# Shaping a minibinder for the chaperone FliS

Our target was the flagellar secretion chaperone FliS from a Syntrophomonadaceae bacterium: MNMSARVYDQYRRTAIETVSPGKLLIMLYDGAIKNINTAIAAINNKDFNGAHNDIIKTQDIIVELMSTLNMDYDISKNLYSLYDYMMNRLIEANLNKDTAILEEVGGFLRELRDTWDQVVKQQGNTTSRTSAASLSVKG

Our starting point was an 87-residue minibinder: DDDDGSVEAQLERAQRFFEYLSDSGLADVFSNMDPFPLRILIRLLERIVDSVENNPDLSRETKEEYVGALDEFIDFLKDILARKERQ

Here is the predicted structure of the unmutated complex.
Amino acid sequence: MNMSARVYDQYRRTAIETVSPGKLLIMLYDGAIKNINTAIAAINNKDFNGAHNDIIKTQDIIVELMSTLNMDYDISKNLYSLYDYMMNRLIEANLNKDTAILEEVGGFLRELRDTWDQVVKQQGNTTSRTSAASLSVKG
Amino acid sequence: DDDDGSVEAQLERAQRFFEYLSDSGLADVFSNMDPFPLRILIRLLERIVDSVENNPDLSRETKEEYVGALDEFIDFLKDILARKERQ
């Protein structure tokens, strides 16, 4: 049981509607970004315990993203290092309650999320054409 | 499981989708991206490299590991972009 029960429950509530697997990945990114924004607001209101909890939720999501990587592939190793650096920054932000670091990581996640959104749209188009009966088109 | 609403089932679908991207060649996915999003991603990775290099809390060895992996990613994407501009 490597993912926290809170992250698991949060994801469950947002995934009640059936969605494609690619959209589930986007929802994980959106959850992490939301938790970062909530942590920033908590720090600005001197709710440091609340900020700690929101940063932990963000880290739990990033750990889940890291756990989905197949490390047999070089590109996955590169992406793992990217996520690992974000984890390092979040640890530092939590220790220092540093909103500038949280804004930095939130920015990285948002830009990655937008990149994955384009990848998912490209795969969604291909997947739609290859779902049921269009396998021969690629032949 | 039997229910699509199970959080475990939804997470497993997400994991299979990410594995599909890796198996179908994540490299091929990036190779098919338009030049504009590729430039955005390259600039993002370069900003992250700057963040690593300017981080006073990382050892030199740890910086080298992060920068090495990110530079490989950047070089791969730049190679793709250069090939698209030739075509």

Let's walk around the site, which was mostly helical. Binder helix 1 laid F17 and F18 against target P21, L25 and T68, while helices 2 and 4 converged on target I75. Helix 3 ran from target Q118, past the hydrophobic patch of L82, F108 and L112, to target Y85, where the following binder loop also made contact.

The structures and binding effects you'll hear about, however plausible, were computed rather than measured. Each variant was built on, and compared with, the best design so far, which I'll call the reference.

## A14L

When A14L was introduced, the predicted complex was about as tight as before. In helix 1, leucine rested against target L24, which alanine had only grazed, but binder Q15 lost its hydrogen bond to target E64. Perhaps gain and loss cancelled. The starting design remained the reference.

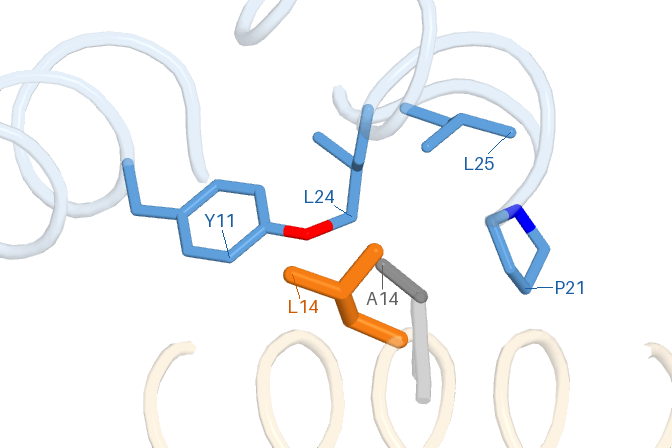
A14L near target Y11, P21, L24 and L25, with the old side chain gray, the new one orange and target residues blue. These views use one predicted model apiece and draw its polar contacts as dashes; the text goes by what most predictions agree on, which may be fewer bonds.

## N32R and L44F

For N32R with L44F, predicted binding was lower. Binder N32 had brushed target Q122, and L44 in helix 3 had sat against target F108, E111 and L112. The variant could not be placed reliably, so contacts could not tell us which change was responsible.

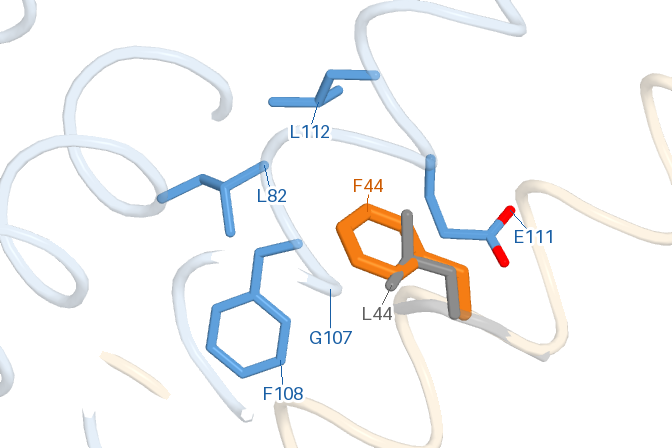
L44F among target L82, G107, F108, E111 and L112.

## Q10Y

With Q10Y in place, the binder roughly matched the reference in predicted binding. Neither side chain at this helix 1 position held on to the target. A hydrogen bond appeared elsewhere, between binder D34 and target Q122, but the reference stood.

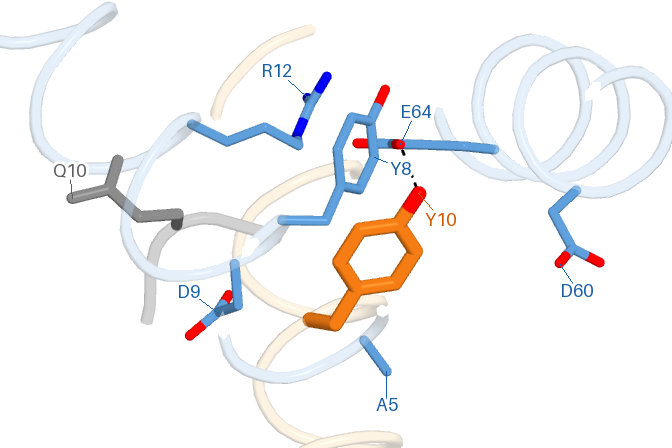
Q10Y, with the old binder laid onto the new pose, near target A5, Y8, D9, R12, D60 and E64.

## E19D and I48V

So, E19D with I48V versus the reference: the variant was predicted to bind far tighter, and became the new reference. In helix 3, valine kept isoleucine's partners, target L82, Y85 and F108. In helix 1, aspartate gave up a faint touch on target T68, and binder Q15 lost its bond to target E64.

The smaller valine may have fitted more comfortably, but the contacts did not explain the gain, and neither change was tested alone.

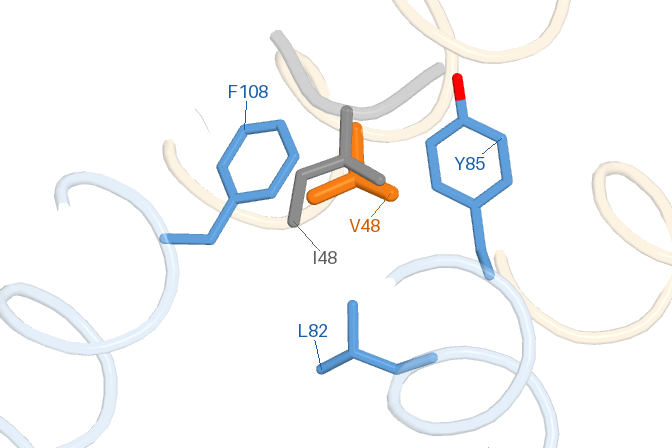
I48V beside target L82, Y85 and F108.

## D34H and L41I

Following D34H and L41I, the binder was expected to bind less tightly. Its loop residue D34 had hydrogen-bonded to target Q122, whereas histidine found no lasting partner. Isoleucine, like L41, met target T115, but the binder shifted and its P37 left target Q118. The lost polar anchor may have mattered, as may isoleucine's branching close to the helix backbone.

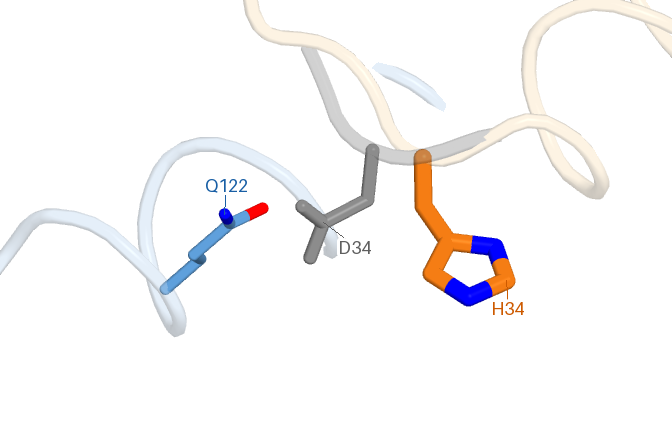
D34H beside target Q122.

## M33L and L44F

The variant with M33L and L44F was predicted to bind more avidly than the reference, and replaced it. Phenylalanine kept target F108, E111 and L112 and also reached L82, which binder L45 released as the pose shifted. In the loop, leucine retained target V119 and traded T115 for Q118.

An aromatic ring plausibly suited that hydrophobic patch. But remember that L44F had fared worse alongside N32R on an earlier reference, so the credit belonged to the pair in this setting.

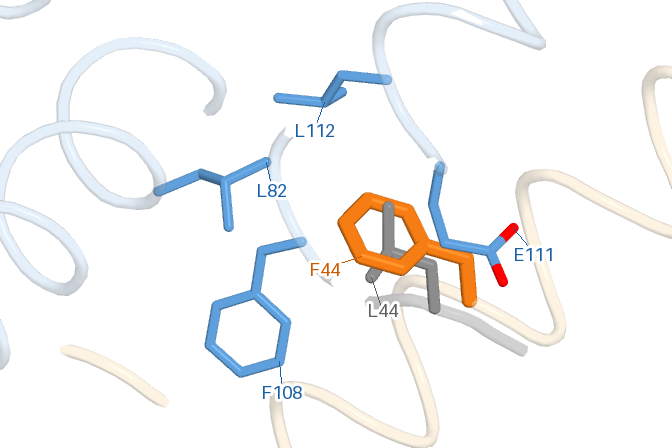
L44F among target L82, F108, E111 and L112.

## A14G and L26V

When A14G and L26V were introduced, the modelled complex was far weaker. L26 in binder helix 2 had spanned target I75, L79 and W116, while valine merely grazed L79. Glycine only brushed target E64, and binder F17, F18 and L33 all lost some packing. Valine was probably too short, and glycine may have loosened helix 1.

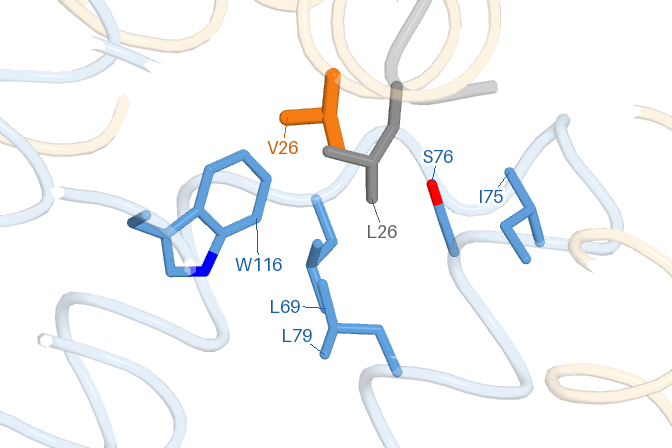
L26V among target L69, I75, S76, L79 and W116.

## R47K and L58F

For R47K with L58F, computed binding was much lower. Lysine kept the positive charge in helix 3 but lost arginine's salt bridge to target E111, so even a conservative swap could undo an interaction. In the loop, phenylalanine added target N88 to the existing contact with Y85, yet binder N55 lost its hydrogen bond to that tyrosine. Either polar loss could have outweighed the extra packing.

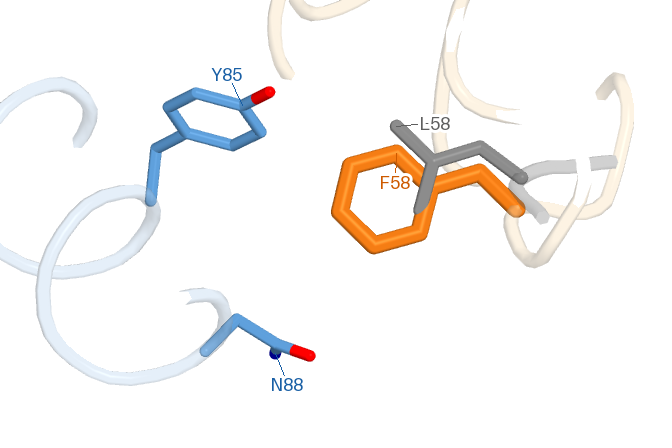
L58F beside target Y85 and N88.

## Y20G and N55D

With Y20G and N55D in place, the binder fell far short of the reference in the predictions and had no dependable pose. Its Y20 had skimmed target Q123, and its N55 had hydrogen-bonded to target Y85. Glycine may have destabilized helix 1, while aspartate may have brought unwelcome negative charge near target E92.

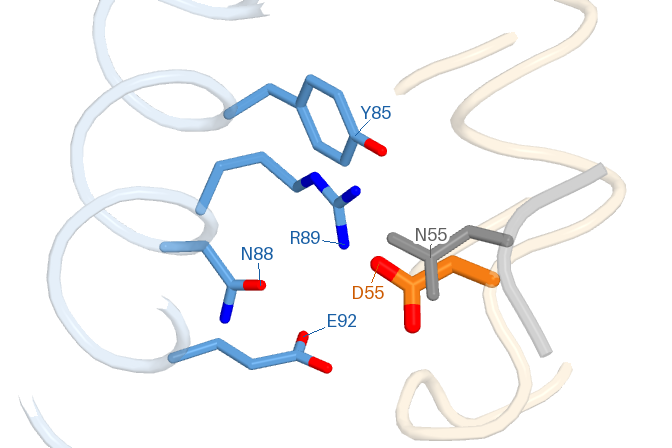
N55D near target Y85, N88, R89 and E92.

## Q10R and V52I

So, Q10R with V52I versus the reference: predicted binding was far weaker. Arginine gained only a glancing touch on target L24, and isoleucine in helix 3 met target Y85 as valine had. The binder shifted, though, and its L26 lost target L79. Crowding at the tyrosine was one possible cause.

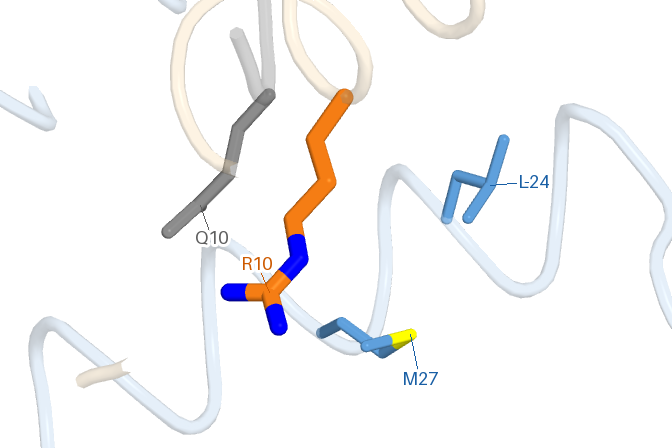
Q10R, with the old binder laid onto the new pose, near target L24 and M27.

## F30Y

Following F30Y, the binder was expected to bind far less tightly, and its placement became uncertain. F30 in binder helix 2 had leaned on target I75. Tyrosine added just a hydroxyl, which suggested that this greasy spot could not accommodate the extra polarity or bulk.

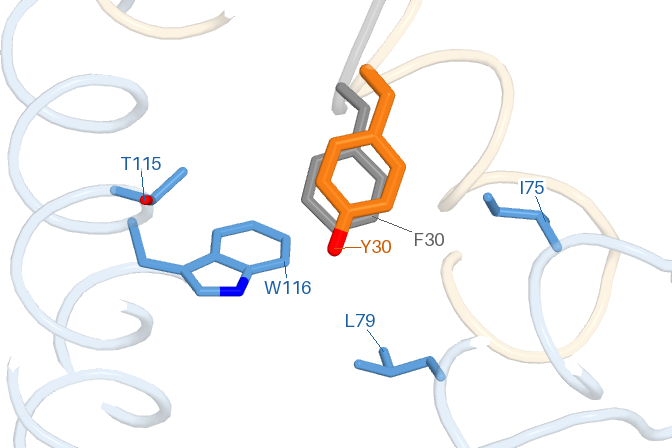
F30Y among target I75, L79, T115 and W116.

## V7Y and V52F

The variant with V7Y and V52F was predicted to bind much less avidly, with no trustworthy pose. Binder V7 had made no stable contact, whereas V52 had rested on target Y85. Enlarging position 52 had again accompanied a large loss, consistent with limited room, though again a second change clouded the reading.

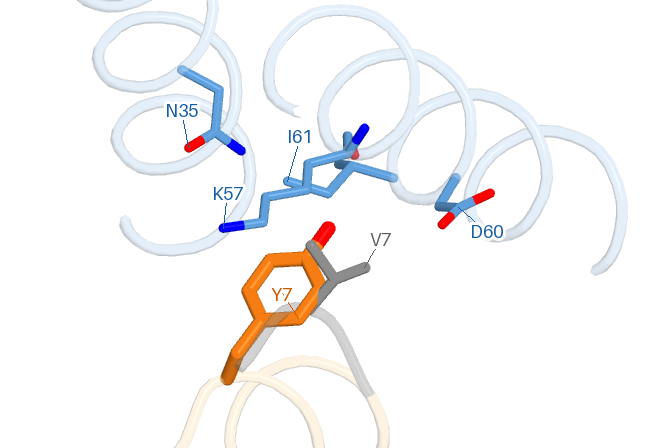
V7Y, with the variant laid onto the earlier design's pose, near target N35, K57, D60 and I61.

## D57S

When D57S was introduced, the predicted complex was tighter, and this variant became the reference. The binder's loop aspartate had sat close to target E92, negative against negative. Serine hydrogen-bonded to that same glutamate. With only one change, the likely explanation was a repulsion turned into an attraction.

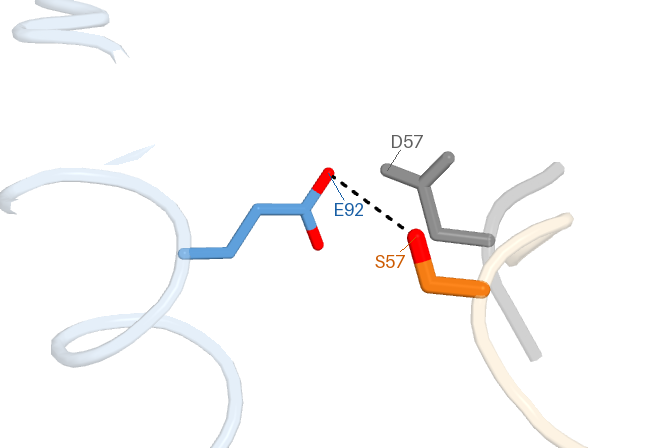
D57S beside target E92.

## V7P and L26W

For V7P with L26W, predicted binding was far lower. Tryptophan kept target I75 and W116 but lost L79, while binder V29 left target W116 and binder L33 left target Q118. The large ring may have pushed its neighbours away. Position 7 still had no lasting contact, though proline could have disturbed helix 1.

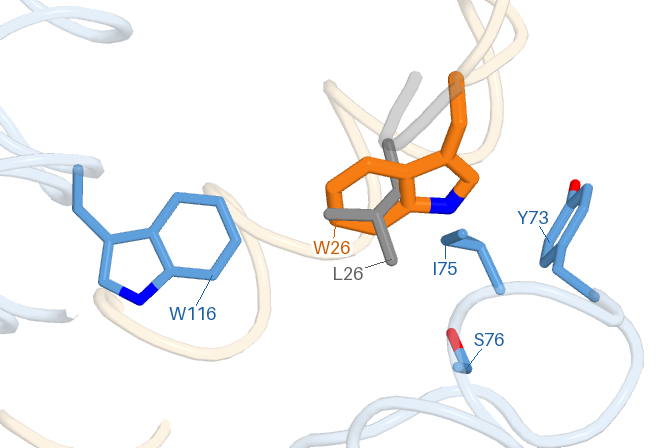
L26W, with the old binder laid onto the new pose, among target Y73, I75, S76 and W116.

## A14L and Q15R

With A14L and Q15R in place, the binder underperformed the reference in predicted binding. Leucine settled against target L28 and E64, arginine grazed target T68, and binder F18 gained target L65. Yet the pose shifted, and binder L26 lost target L79. Extra packing by helix 1 may have come at the expense of helix 2.

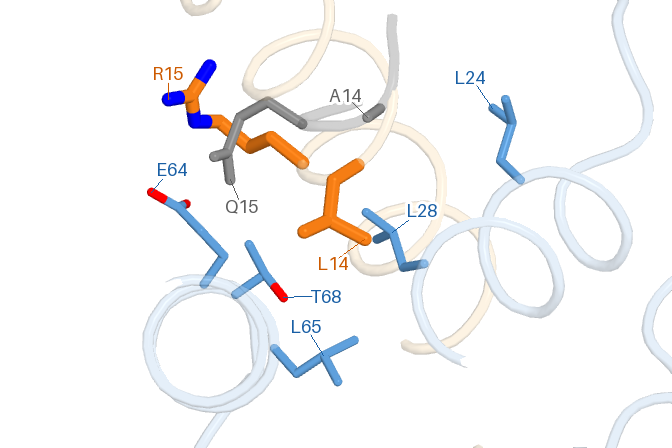
A14L and Q15R near target L24, L28, E64, L65 and T68.

## Q15R and N32L

So, Q15R with N32L versus the reference: the variant was computed to bind more weakly. Arginine, like glutamine, found no steady partner. In helix 2, leucine lay against target Q123, where asparagine had only brushed target Q122. These contacts did not account for the decline.

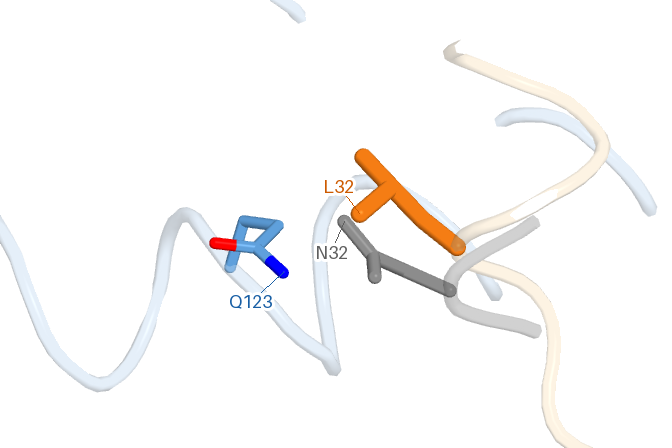
N32L beside target Q123.

## F18Y and S22N

Following F18Y and S22N, both in helix 1, the binder was expected to bind less tightly. Its pose shifted, and tyrosine kept target T68 but lost L25. Position 22 exchanged light touches on target T68, N70 and Y73 for a backbone hydrogen bond with N70. That bond perhaps could not repay the lost hydrophobic contact.

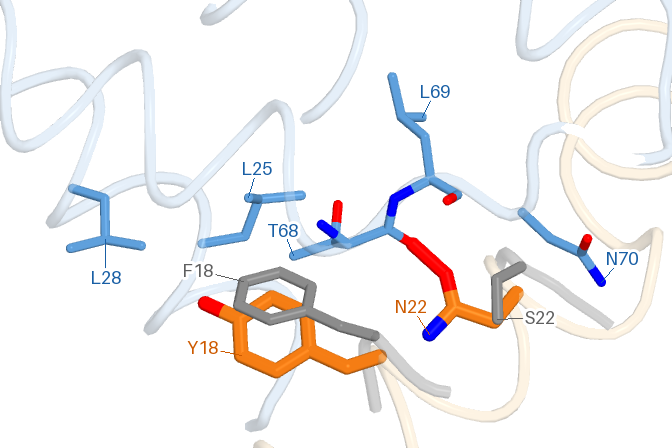
F18Y and S22N near target L25, L28, T68, L69 and N70.

## D34S and L58T

The variant with D34S and L58T, both in loops, was predicted to bind far less avidly. Serine kept a hydrogen bond to target Q122 but lost the backbone bond and packing there. Threonine did not maintain leucine's hold on target Y85. Smaller side chains seemed to loosen both ends of helix 3.

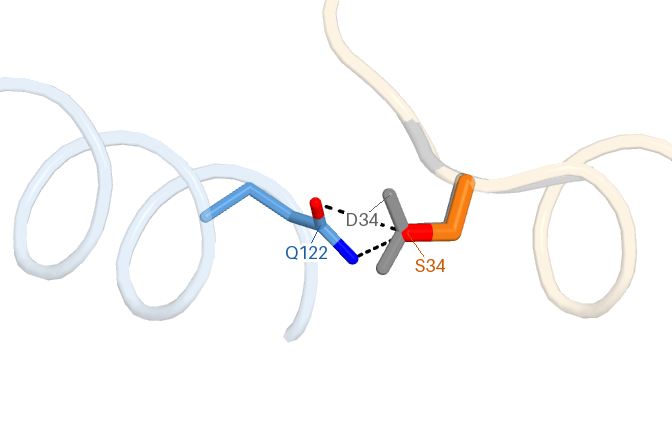
D34S beside target Q122.

## S51D and A69V

When S51D and A69V were introduced, the modelled complex was far weaker, and its geometry unreliable. Binder S51 had hydrogen-bonded to target Y85 and E104, so aspartate probably set like charges together. In helix 4, A69 had lightly touched target N78 and S81, where valine may have been too bulky.

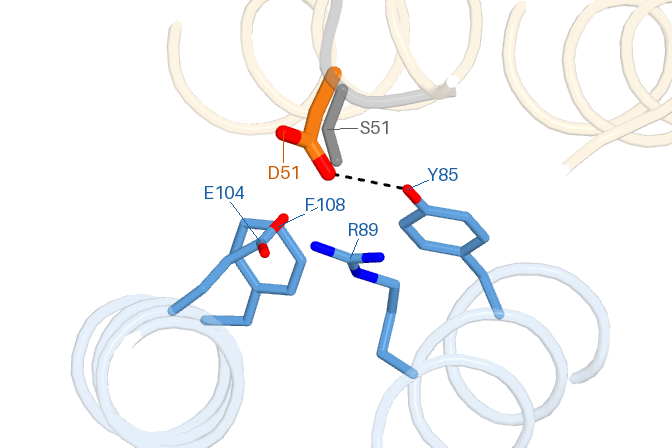
S51D near target Y85, R89, E104 and F108.

## The design with E19D, M33L, L44F, I48V and D57S

The best design overall carried these five changes: DDDDGSVEAQLERAQRFFDYLSDSGLADVFSNLDPFPLRILIRFLERVVDSVENNPSLSRETKEEYVGALDEFIDFLKDILARKERQ

It was predicted to bind far better than the start, with a confidently modelled interface.

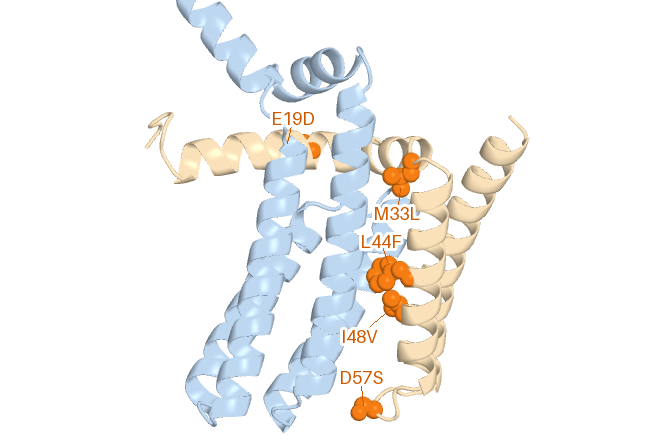
The final complex, with the target pale blue, the binder pale orange and side chains that differ from the start as orange spheres.

So what did FliS want from a binder? The predictions favored closely fitted hydrophobic side chains. Binder F44 and V48 covered the patch around target L82 and F108, and binder L33 met target V119, although each arrived with a second change. Binder L26, F30, F73 and F76 surrounded target I75, while binder F17 and F18 covered target L25.

Around target Y85, they favored the binder's compact V52, nonpolar L58 and neutral hydrogen-bonding S51, N55 and Y66. They also favored matched polar partners: binder R47 with target E111, binder D34 with target Q122, and binder S57 with target E92.

As for what to avoid, the clearest evidence, from single changes, argued against aspartate at binder position 57 and tyrosine at 30. Paired changes warned more tentatively against acids at 51 and 55, extra bulk at 52, a much larger or smaller side chain at 26, and glycine or proline in helix 1. New contacts at the edges were seldom favored when established ones were lost.